# Reading a nanobody interface edit by edit: a DUF2442 domain-containing protein

The target is a DUF2442 domain-containing protein from Massilia; the sequence shown may be one domain of it.

Target sequence: MDGIYFSCADVTSLSPHGFWLQCGEEELYLPFVEFPVFEHATIAQICRVRCVSTGRVYWPELDVDLTLEAIRNPMAYPRDSMNYDC

Starting nanobody, the binder: QVKLEESGGGSVQTGGSLRLTCAASGRTSSIYVMGWFRQAPGKEREFVSGIEWVTGGTGYADSVKGRFTISRDNAKNTVDLQMNSLKPEDTAIYYCAALVWVTRGGKVVLDPYWGQGTQVTVSS

This is the structural model for those sequences.
């Protein structure tokens, strides 16, 4: 029962314009124009992503570390940054 | 490595207008979003408005939508907040904030940067 509530982060689709990230039940879109750290990354580098804690994802081959809130609602992110419980 | 400086705060009567400006200096090419937060006495800091640096996409808190307008000038590295139809509940210290791509501890992250704040007071 408990294992179904937790899933790894997964890149579910890619296009020339960006990619979709599945984290739990949430699907988030990362357009390359908004996330230029991925613009020159290979498909393998983008797809190798992991959950390092609830609400935080890490791309080990790019050394990119993001909270889901920074992807979901970047304009409000500073309010939630250090104290957000993911 | 990014410094934010606010200006344009002050006192106005209910229904008045003010324009806030935030000037960014330093390593501004890595700015992702900029915007404004505010904090009234005894309350938590809350989001007011933001703008995505590259696309120009804007966002507003429900309490200010239709009354406030955010805009940017990429050449000057400034963000303006035009505040119209001001109400006493808009009284607060207004902080400029930015999310900036940085390398910290060997990782590429989005870090927040804050200005010092500018007081806006709306009297009845």
């Amino acid at each position: 029962m408990d294992g179904i509530y937790f899933s790894c982060a997964d890149v579910t689709s890619l296009s020339p314009h960006g990619f979709w990230l599945q984290c739990g039940e949430e699907e988030l879109y990362l357009p390359f124009v908004e996330f230029p750290v991925f613009e020159h990354a290979t498909i393998a580098q983008i797809c190798r992503v992991r959950c390092v804690s609830t609400g935080r994802v890490y791309w080990p081959e790019l050394d990119v570390d993001l909270t889901l809130e920074a992807i979901r609602n970047p304009m409000a992110y500073p309010r939630d940054s250090m104290n957000y419980d993911c | 490595q990014v410094k934010l400086e606010e200006s344009g705060g002050g006192s106005v009567q209910t229904g008045g207008s003010l324009r806030l400006t935030c000037a960014a200096s330093g390593r501004t090419s890595s700015i992702y979003v900029m915007g404004w937060f505010r904090q009234a006495p005894g309350k938590e800091r809350e989001f007011v408005s933001g703008i995505e640096w590259v696309t120009g996409g804007t966002g507003y808190a429900d309490s200010v939508k239709g009354r406030f307008t955010i805009s940017r000038d990429n050449a000057k590295n400034t963000v303006d907040l035009q505040m119209n139809s001001l109400k006493p509940e808009d009284t607060a210290i207004y902080y400029c904030a930015a999310l900036v791509w940085v390398t910290r501890g060997g990782k590429v992250v989005l870090d927040p940067y804050w200005g010092q704040g500018t007081q806006v007071t709306v009297s009845s």

Every structure and every outcome below is computed, not measured: each reported effect rests on how a structure prediction model scored the interface.

## Round 1: T to Y at position 55, L to M at 99, K to E at 107

The parent, meaning the best design so far, was the starting nanobody. This round changed T55 in CDR2 and L99 and K107 in CDR3. Together the edits were predicted to be strongly deleterious, and the parent stayed as it was. In the parent, T55 hydrogen-bonded to the target's E34, L99 lay against the target's P74, Y77 and P78, and K107 formed a salt bridge with the target's D65. With all three changed, the model could not place the binder reliably. A negative E107 would probably repel D65 where lysine had attracted it, but the round cannot separate that edit from the other two.

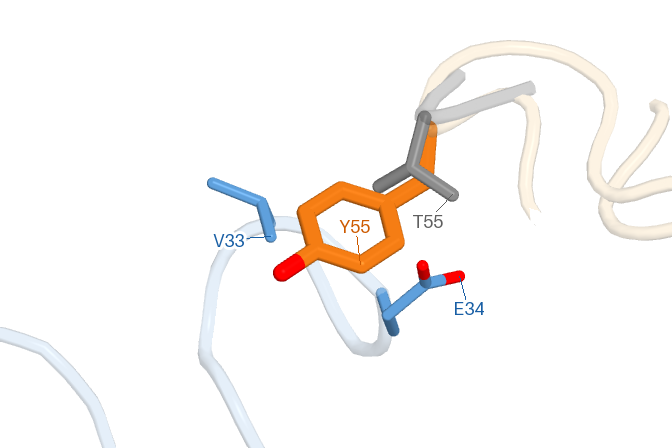
T to Y at position 55, laid onto the earlier design's pose, with the target's V33 and E34; the old side chain is gray, the new one orange and the target's residues blue. Only one of the repeated predictions is pictured each time, with dashes for its possible hydrogen bonds; some don't hold up in repeat predictions, and the text doesn't count them.

## Round 2: T to E at position 58, G to S at 59, V to H at 109

These edits touched two CDR2 residues and one in CDR3. The variant ranked far worse than the parent, which was kept. All three positions sat at the edge of the interface: T58 and G59 made only slight contact with the target's M75, and V109 only slight contact with its D65. The model gave no dependable placement for the variant. Such small contacts do not explain so large a loss, and the edits came together, so none can be singled out.

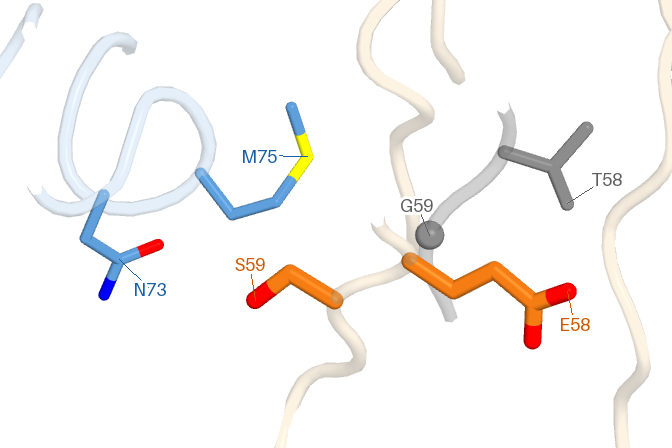
G to S at position 59 and T to E at position 58, with the target's N73 and M75.

## Round 3: L to A at position 99

This single edit shortened a CDR3 side chain. It was predicted to be highly damaging, so the parent did not change. L99 had rested on the target's P74, Y77 and P78, a largely nonpolar patch. Alanine is also nonpolar but much smaller, and probably fills too little of that space. The variant's placement was unreliable, so its own contacts cannot be read.

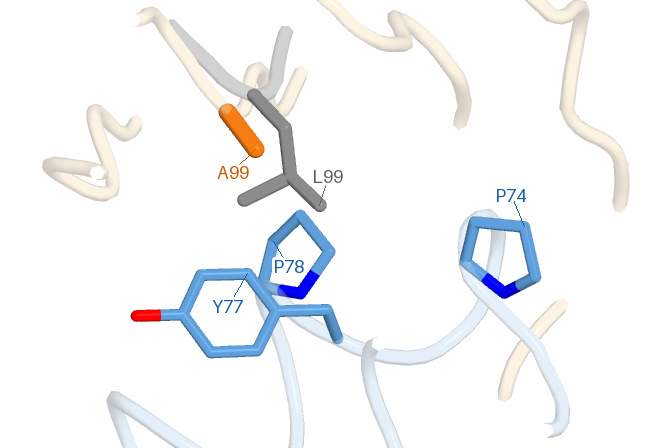
L to A at position 99, with the target's P74, Y77 and P78.

## Round 4: E to G at position 52

Here a charged CDR2 residue lost its side chain. Predicted binding was far weaker, and the edit was dropped. E52 had a questionable place in the parent: it lay against the target's E34 and M75, yet its negative charge was close to that of E34. Glycine removed the repulsion but also the packing, and the binder no longer settled into a trustworthy position. The likely reading is that this position needs a side chain of some kind, even if glutamate is not ideal.

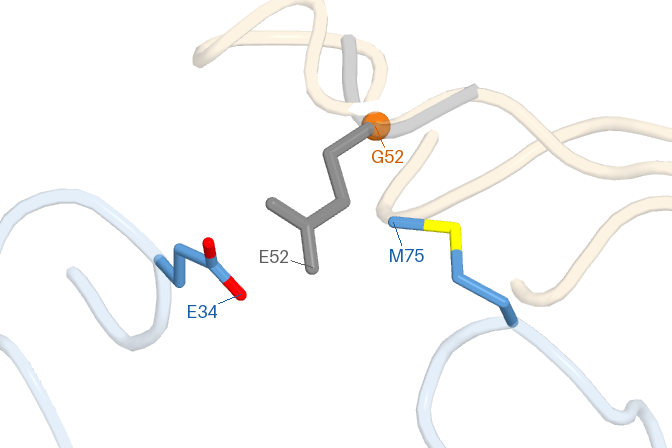
E to G at position 52, with the target's E34 and M75.

## Round 5: G to N at position 50

Position 50 is also in CDR2, where glycine only grazed the target's M75. Asparagine there was expected to make a much weaker binder, and the parent was retained. No confident arrangement emerged for the variant. Asparagine is polar and larger than glycine, so a lack of room for a side chain is a plausible cause, though the contacts cannot confirm it.

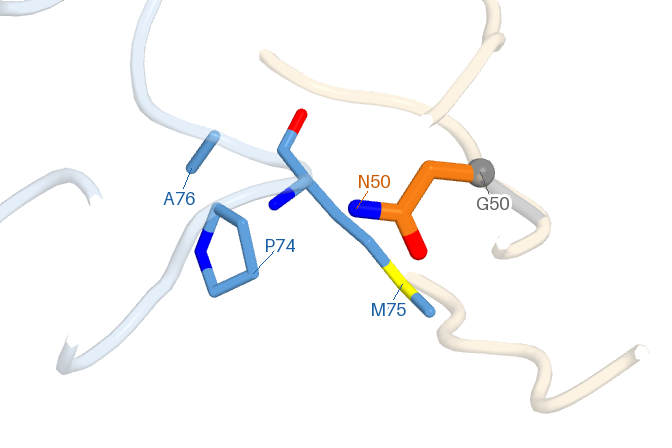
G to N at position 50, laid onto the earlier design's pose, with the target's P74, M75 and A76.

## Round 6: K to R at position 107

This edit swapped one positively charged CDR3 residue for another. It was predicted to be beneficial, and the variant became the new parent. Both K107 and R107 lay against the target's Y58 and D65 and formed a salt bridge with D65. Keeping the positive charge fits the negative partner, but since the listed contacts are the same, they do not show where the improvement came from.

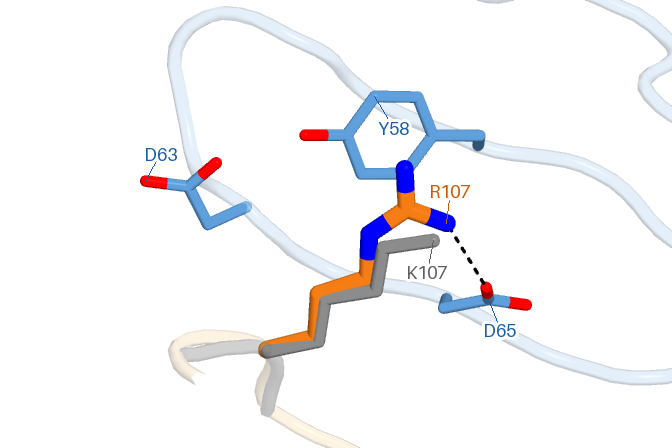
K to R at position 107, with the target's Y58, D63 and D65.

## Round 7: L to Q at position 99, R to N at 107, P to L at 112

Starting from the parent with R107, this round changed three CDR3 residues. The combination ranked far worse and was not carried forward. L99 had packed against the target's P74 and Y77, R107 had held its salt bridge with D65, and P112 had rested on the target's P78. The variant had no reliable placement. Asparagine carries no charge to pair with D65, and glutamine is polar where leucine was not; either could have hurt, but the three effects cannot be divided.

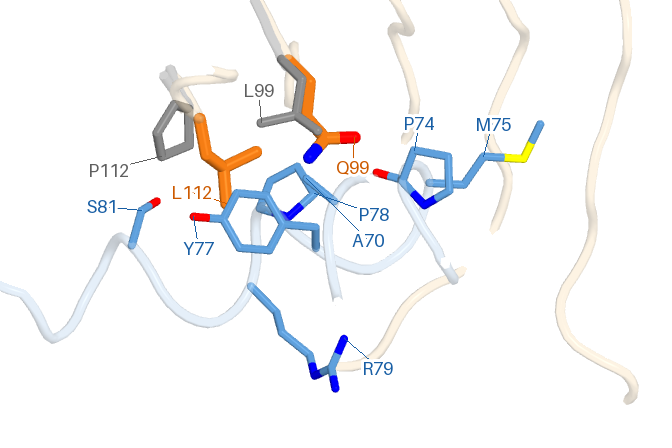
L to Q at position 99 and P to L at position 112, laid onto the earlier design's pose, with the target's A70, P74, M75, Y77, P78, R79 and S81.

## Round 8: G to Y at position 50

Position 50 was tried again, this time with a large aromatic residue. The edit was predicted to be severely damaging, and the parent stood. This variant did have a readable interface. Y50 packed against the target's P74 and M75, and the binder's Y32 gained a side-chain hydrogen bond to the backbone of the target's A70. Meanwhile the binder's F37 moved from the target's A76 and P78 to M75, and E52 lost M75. The bulk of tyrosine probably disturbed its neighbors, and the new contacts did not make up for it.

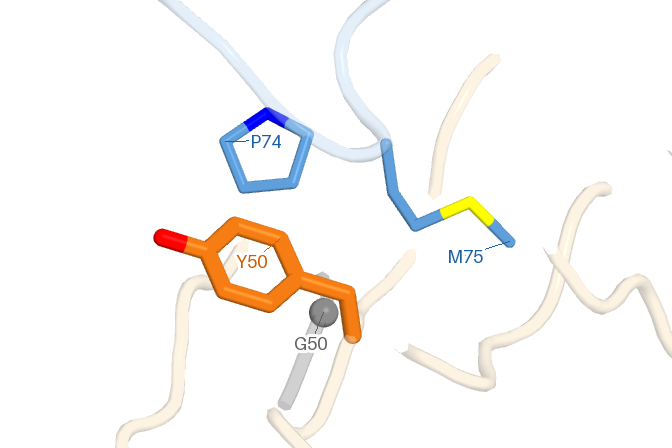
G to Y at position 50, with the target's P74 and M75.

## Round 9: G to L at position 50

Leucine, nonpolar and smaller than tyrosine, came next at the same position. Predicted binding was again much weaker, and the parent was unchanged. G50 had only brushed the target's M75, and with L50 the model found no dependable pose. Polar, aromatic and aliphatic replacements had now all failed here in the predictions, which suggests that size, more than polarity, is the problem.

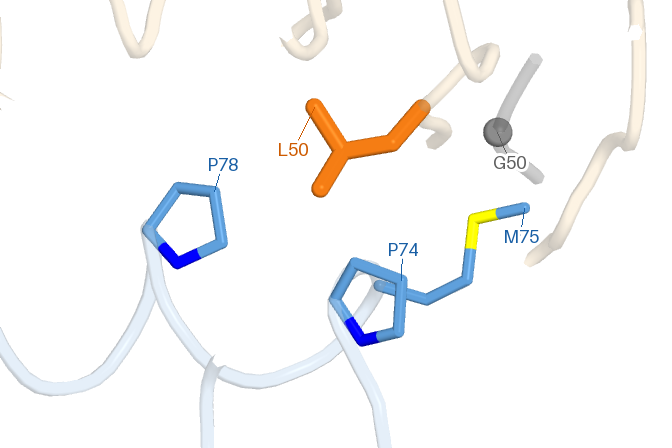
G to L at position 50, with the target's P74, M75 and P78.

## Round 10: Y to L at position 32, E to Y at 52, V to T at 108

One edit fell in each CDR. Together they were predicted to be advantageous, and this variant became the parent. L32 kept contact with the target's E34 but gave up F35 and P74. Y52 packed against E34, P74 and M75, and no longer placed a negative charge near E34. T108, like V108, used its backbone to hydrogen-bond with the backbones of the target's D63 and D65, and still touched V64. Removing the like charge while keeping a sizeable side chain is a reasonable explanation, but the round does not isolate it.

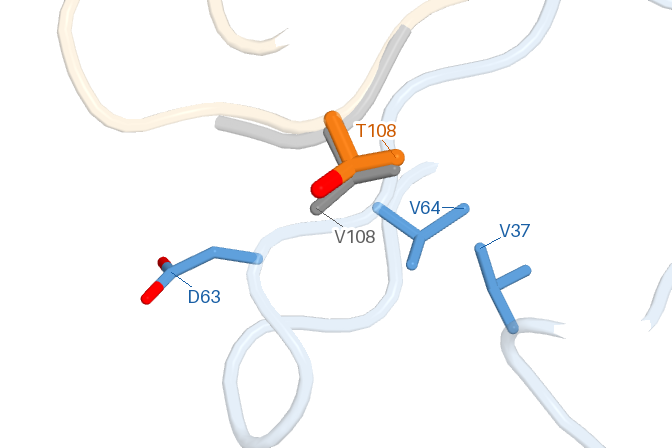
V to T at position 108, with the target's V37, D63 and V64.

## Round 11: P to N at position 112

This edit tested one end of CDR3 alone. The variant ranked worse than the parent, which was kept. P112 had packed against the target's P78; N112 lost that contact and only skimmed Y77. Replacing a nonpolar residue with a polar one probably suits this proline-lined spot poorly.

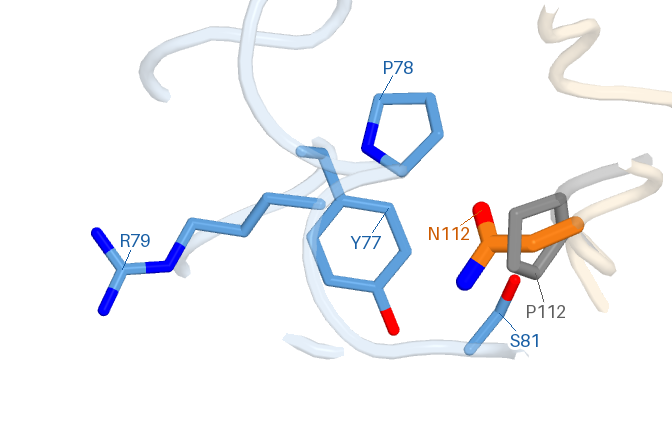
P to N at position 112, with the target's Y77, P78, R79 and S81.

## Round 12: Y to W at position 52

The new tyrosine in CDR2 was exchanged for the larger tryptophan. The edit was predicted to be strongly deleterious, and Y52 remained in the parent. Both residues are aromatic, and both packed against the target's E34, P74 and M75. The listed contacts therefore do not explain the drop; the extra size of tryptophan may be poorly accommodated.

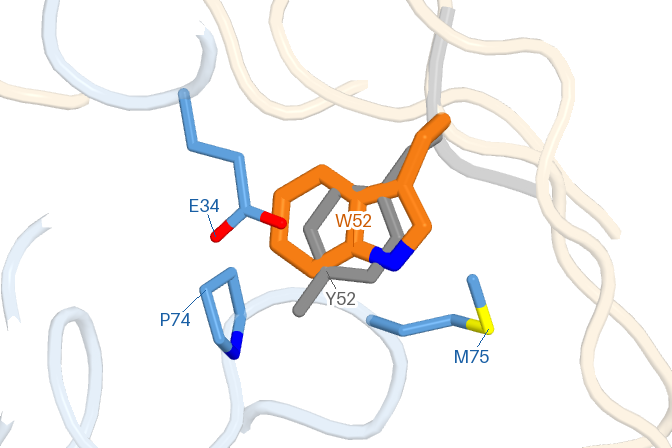
Y to W at position 52, with the target's E34, P74 and M75.

## Round 13: G to I at position 59, L to W at 99, P to Q at 112

This set combined one CDR2 edit with two in CDR3. It was expected to be a far weaker binder, and none of it was kept. L99 had lain against the target's P74 and Y77, P112 against P78, and G59 had barely met M75. The variant could not be placed with confidence. Tryptophan is nonpolar like leucine but much bulkier, so a poor fit is possible, though the blame cannot be assigned.

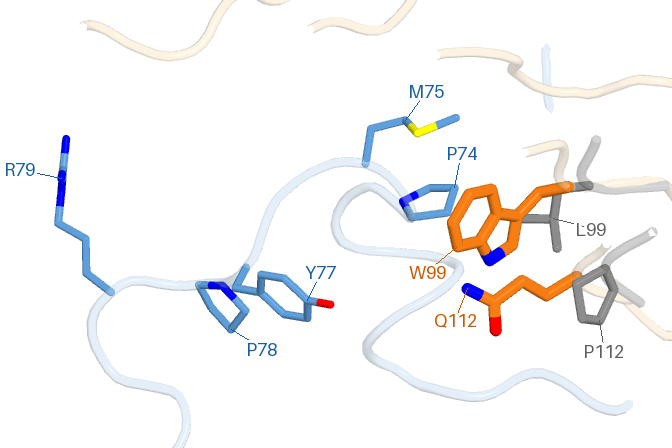
L to W at position 99 and P to Q at position 112, with the target's P74, M75, Y77, P78 and R79.

## Round 14: R to Y at position 107

A charged CDR3 residue was replaced by a neutral aromatic one. The variant ranked far worse, and R107 stayed. Y107 still packed against the target's Y58 and now touched D63, but the salt bridge with D65 was gone. Losing that charge pairing is the likeliest reason for the decline.

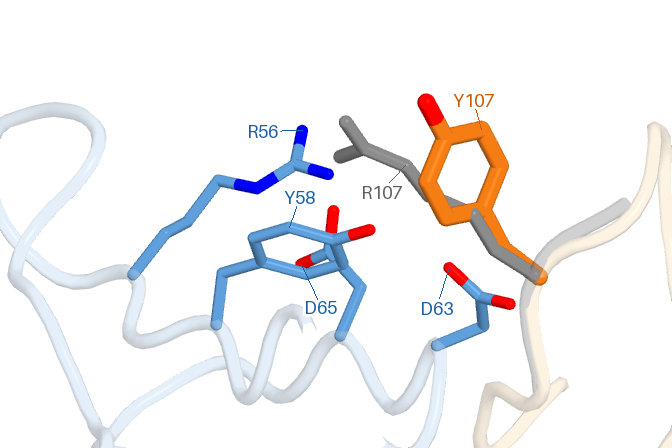
R to Y at position 107, with the target's R56, Y58, D63 and D65.

## Round 15: L to F at position 99, W to E at 101, D to E at 111

Three more CDR3 residues changed at once. The combination was predicted to be very damaging, and the parent was retained. W101 had packed against the target's F35, V37 and L66, and L99 against P74 and Y77, while D111 had no steady contact. No trustworthy pose resulted. A charged glutamate is a poor match for the nonpolar surroundings of W101, which may have contributed, but no edit was tested alone.

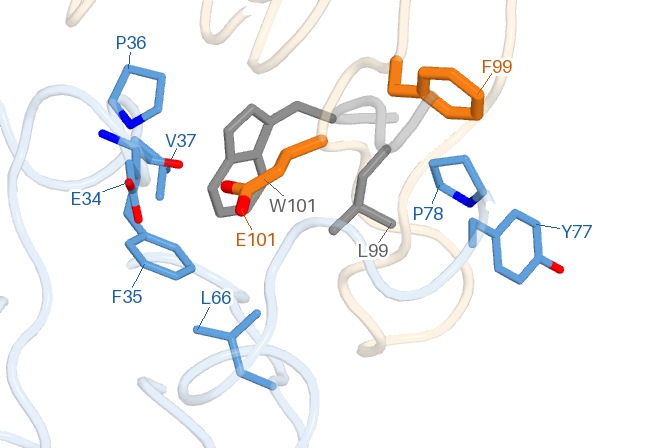
W to E at position 101 and L to F at position 99, with the target's E34, F35, P36, V37, L66, Y77 and P78.

## Round 16: G to Y at position 106

The edit put a large side chain beside R107. It was predicted to be unfavorable, and the parent held. G106 had scarcely touched the target's D63, whereas Y106 packed against it. More contact did not bring a better rank, and the contacts do not say why.

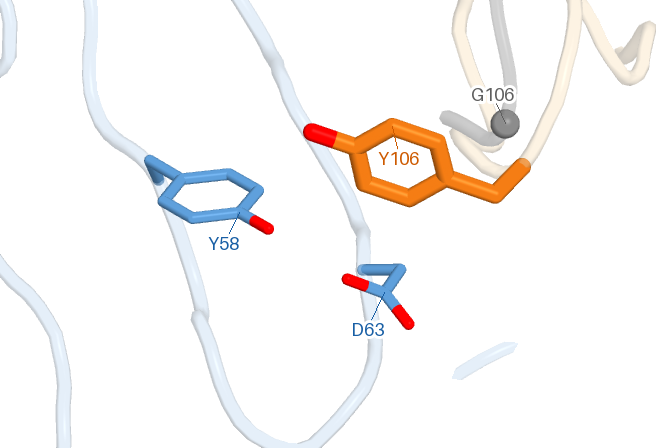
G to Y at position 106, with the target's Y58 and D63.

## The final design and what this target wants

The best design overall was the parent set in round 10, carrying L32, Y52, R107 and T108. It ranked far better than the starting nanobody.

Final nanobody: QVKLEESGGGSVQTGGSLRLTCAASGRTSSILVMGWFRQAPGKEREFVSGIYWVTGGTGYADSVKGRFTISRDNAKNTVDLQMNSLKPEDTAIYYCAALVWVTRGGRTVLDPYWGQGTQVTVSS

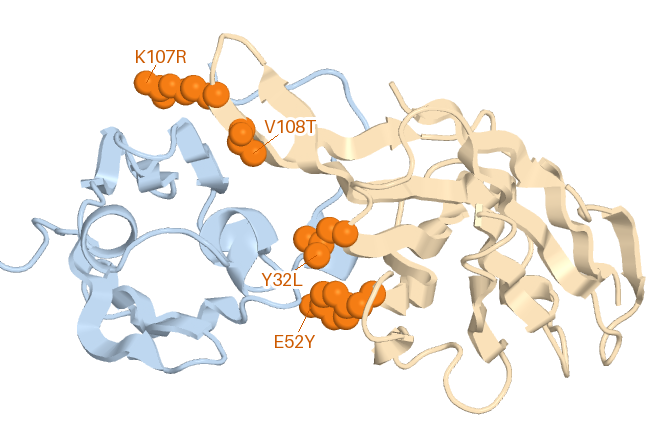
The whole final complex, with the target pale blue, the binder pale orange and the side chains that differ from the start as orange spheres.

The predictions favor a binder that matches a nonpolar surface on one side and an acidic strand on the other. At position 99, leucine lies against the target's P74 and Y77; alanine alone ranked far worse, while methionine, glutamine, tryptophan and phenylalanine failed only in company with other edits. W101 covers the target's F35, V37 and L66, and its one replacement, glutamate, was also tested in a group. P112 meets P78, and asparagine there ranked worse by itself.

Position 107 wants a positive charge facing the target's D65. Arginine ranked above lysine and tyrosine far below arginine, each tested singly; glutamate and asparagine failed within groups. Next to it, the backbone of residue 108 pairs with D63 and D65, with either valine or threonine in place.

Position 52 appears to favor tyrosine near E34, P74 and M75. Glycine and tryptophan each ranked far worse than the parent of their round, but tyrosine arrived with two other edits, so its own share of the gain is unknown. Position 50 is best left as glycine, since asparagine, tyrosine and leucine each ranked far worse alone, and tyrosine in place of G106 was also unfavorable. What to avoid, then, is bulk at these glycines, loss of the positive charge opposite D65, and the assumption that an added contact means stronger predicted binding.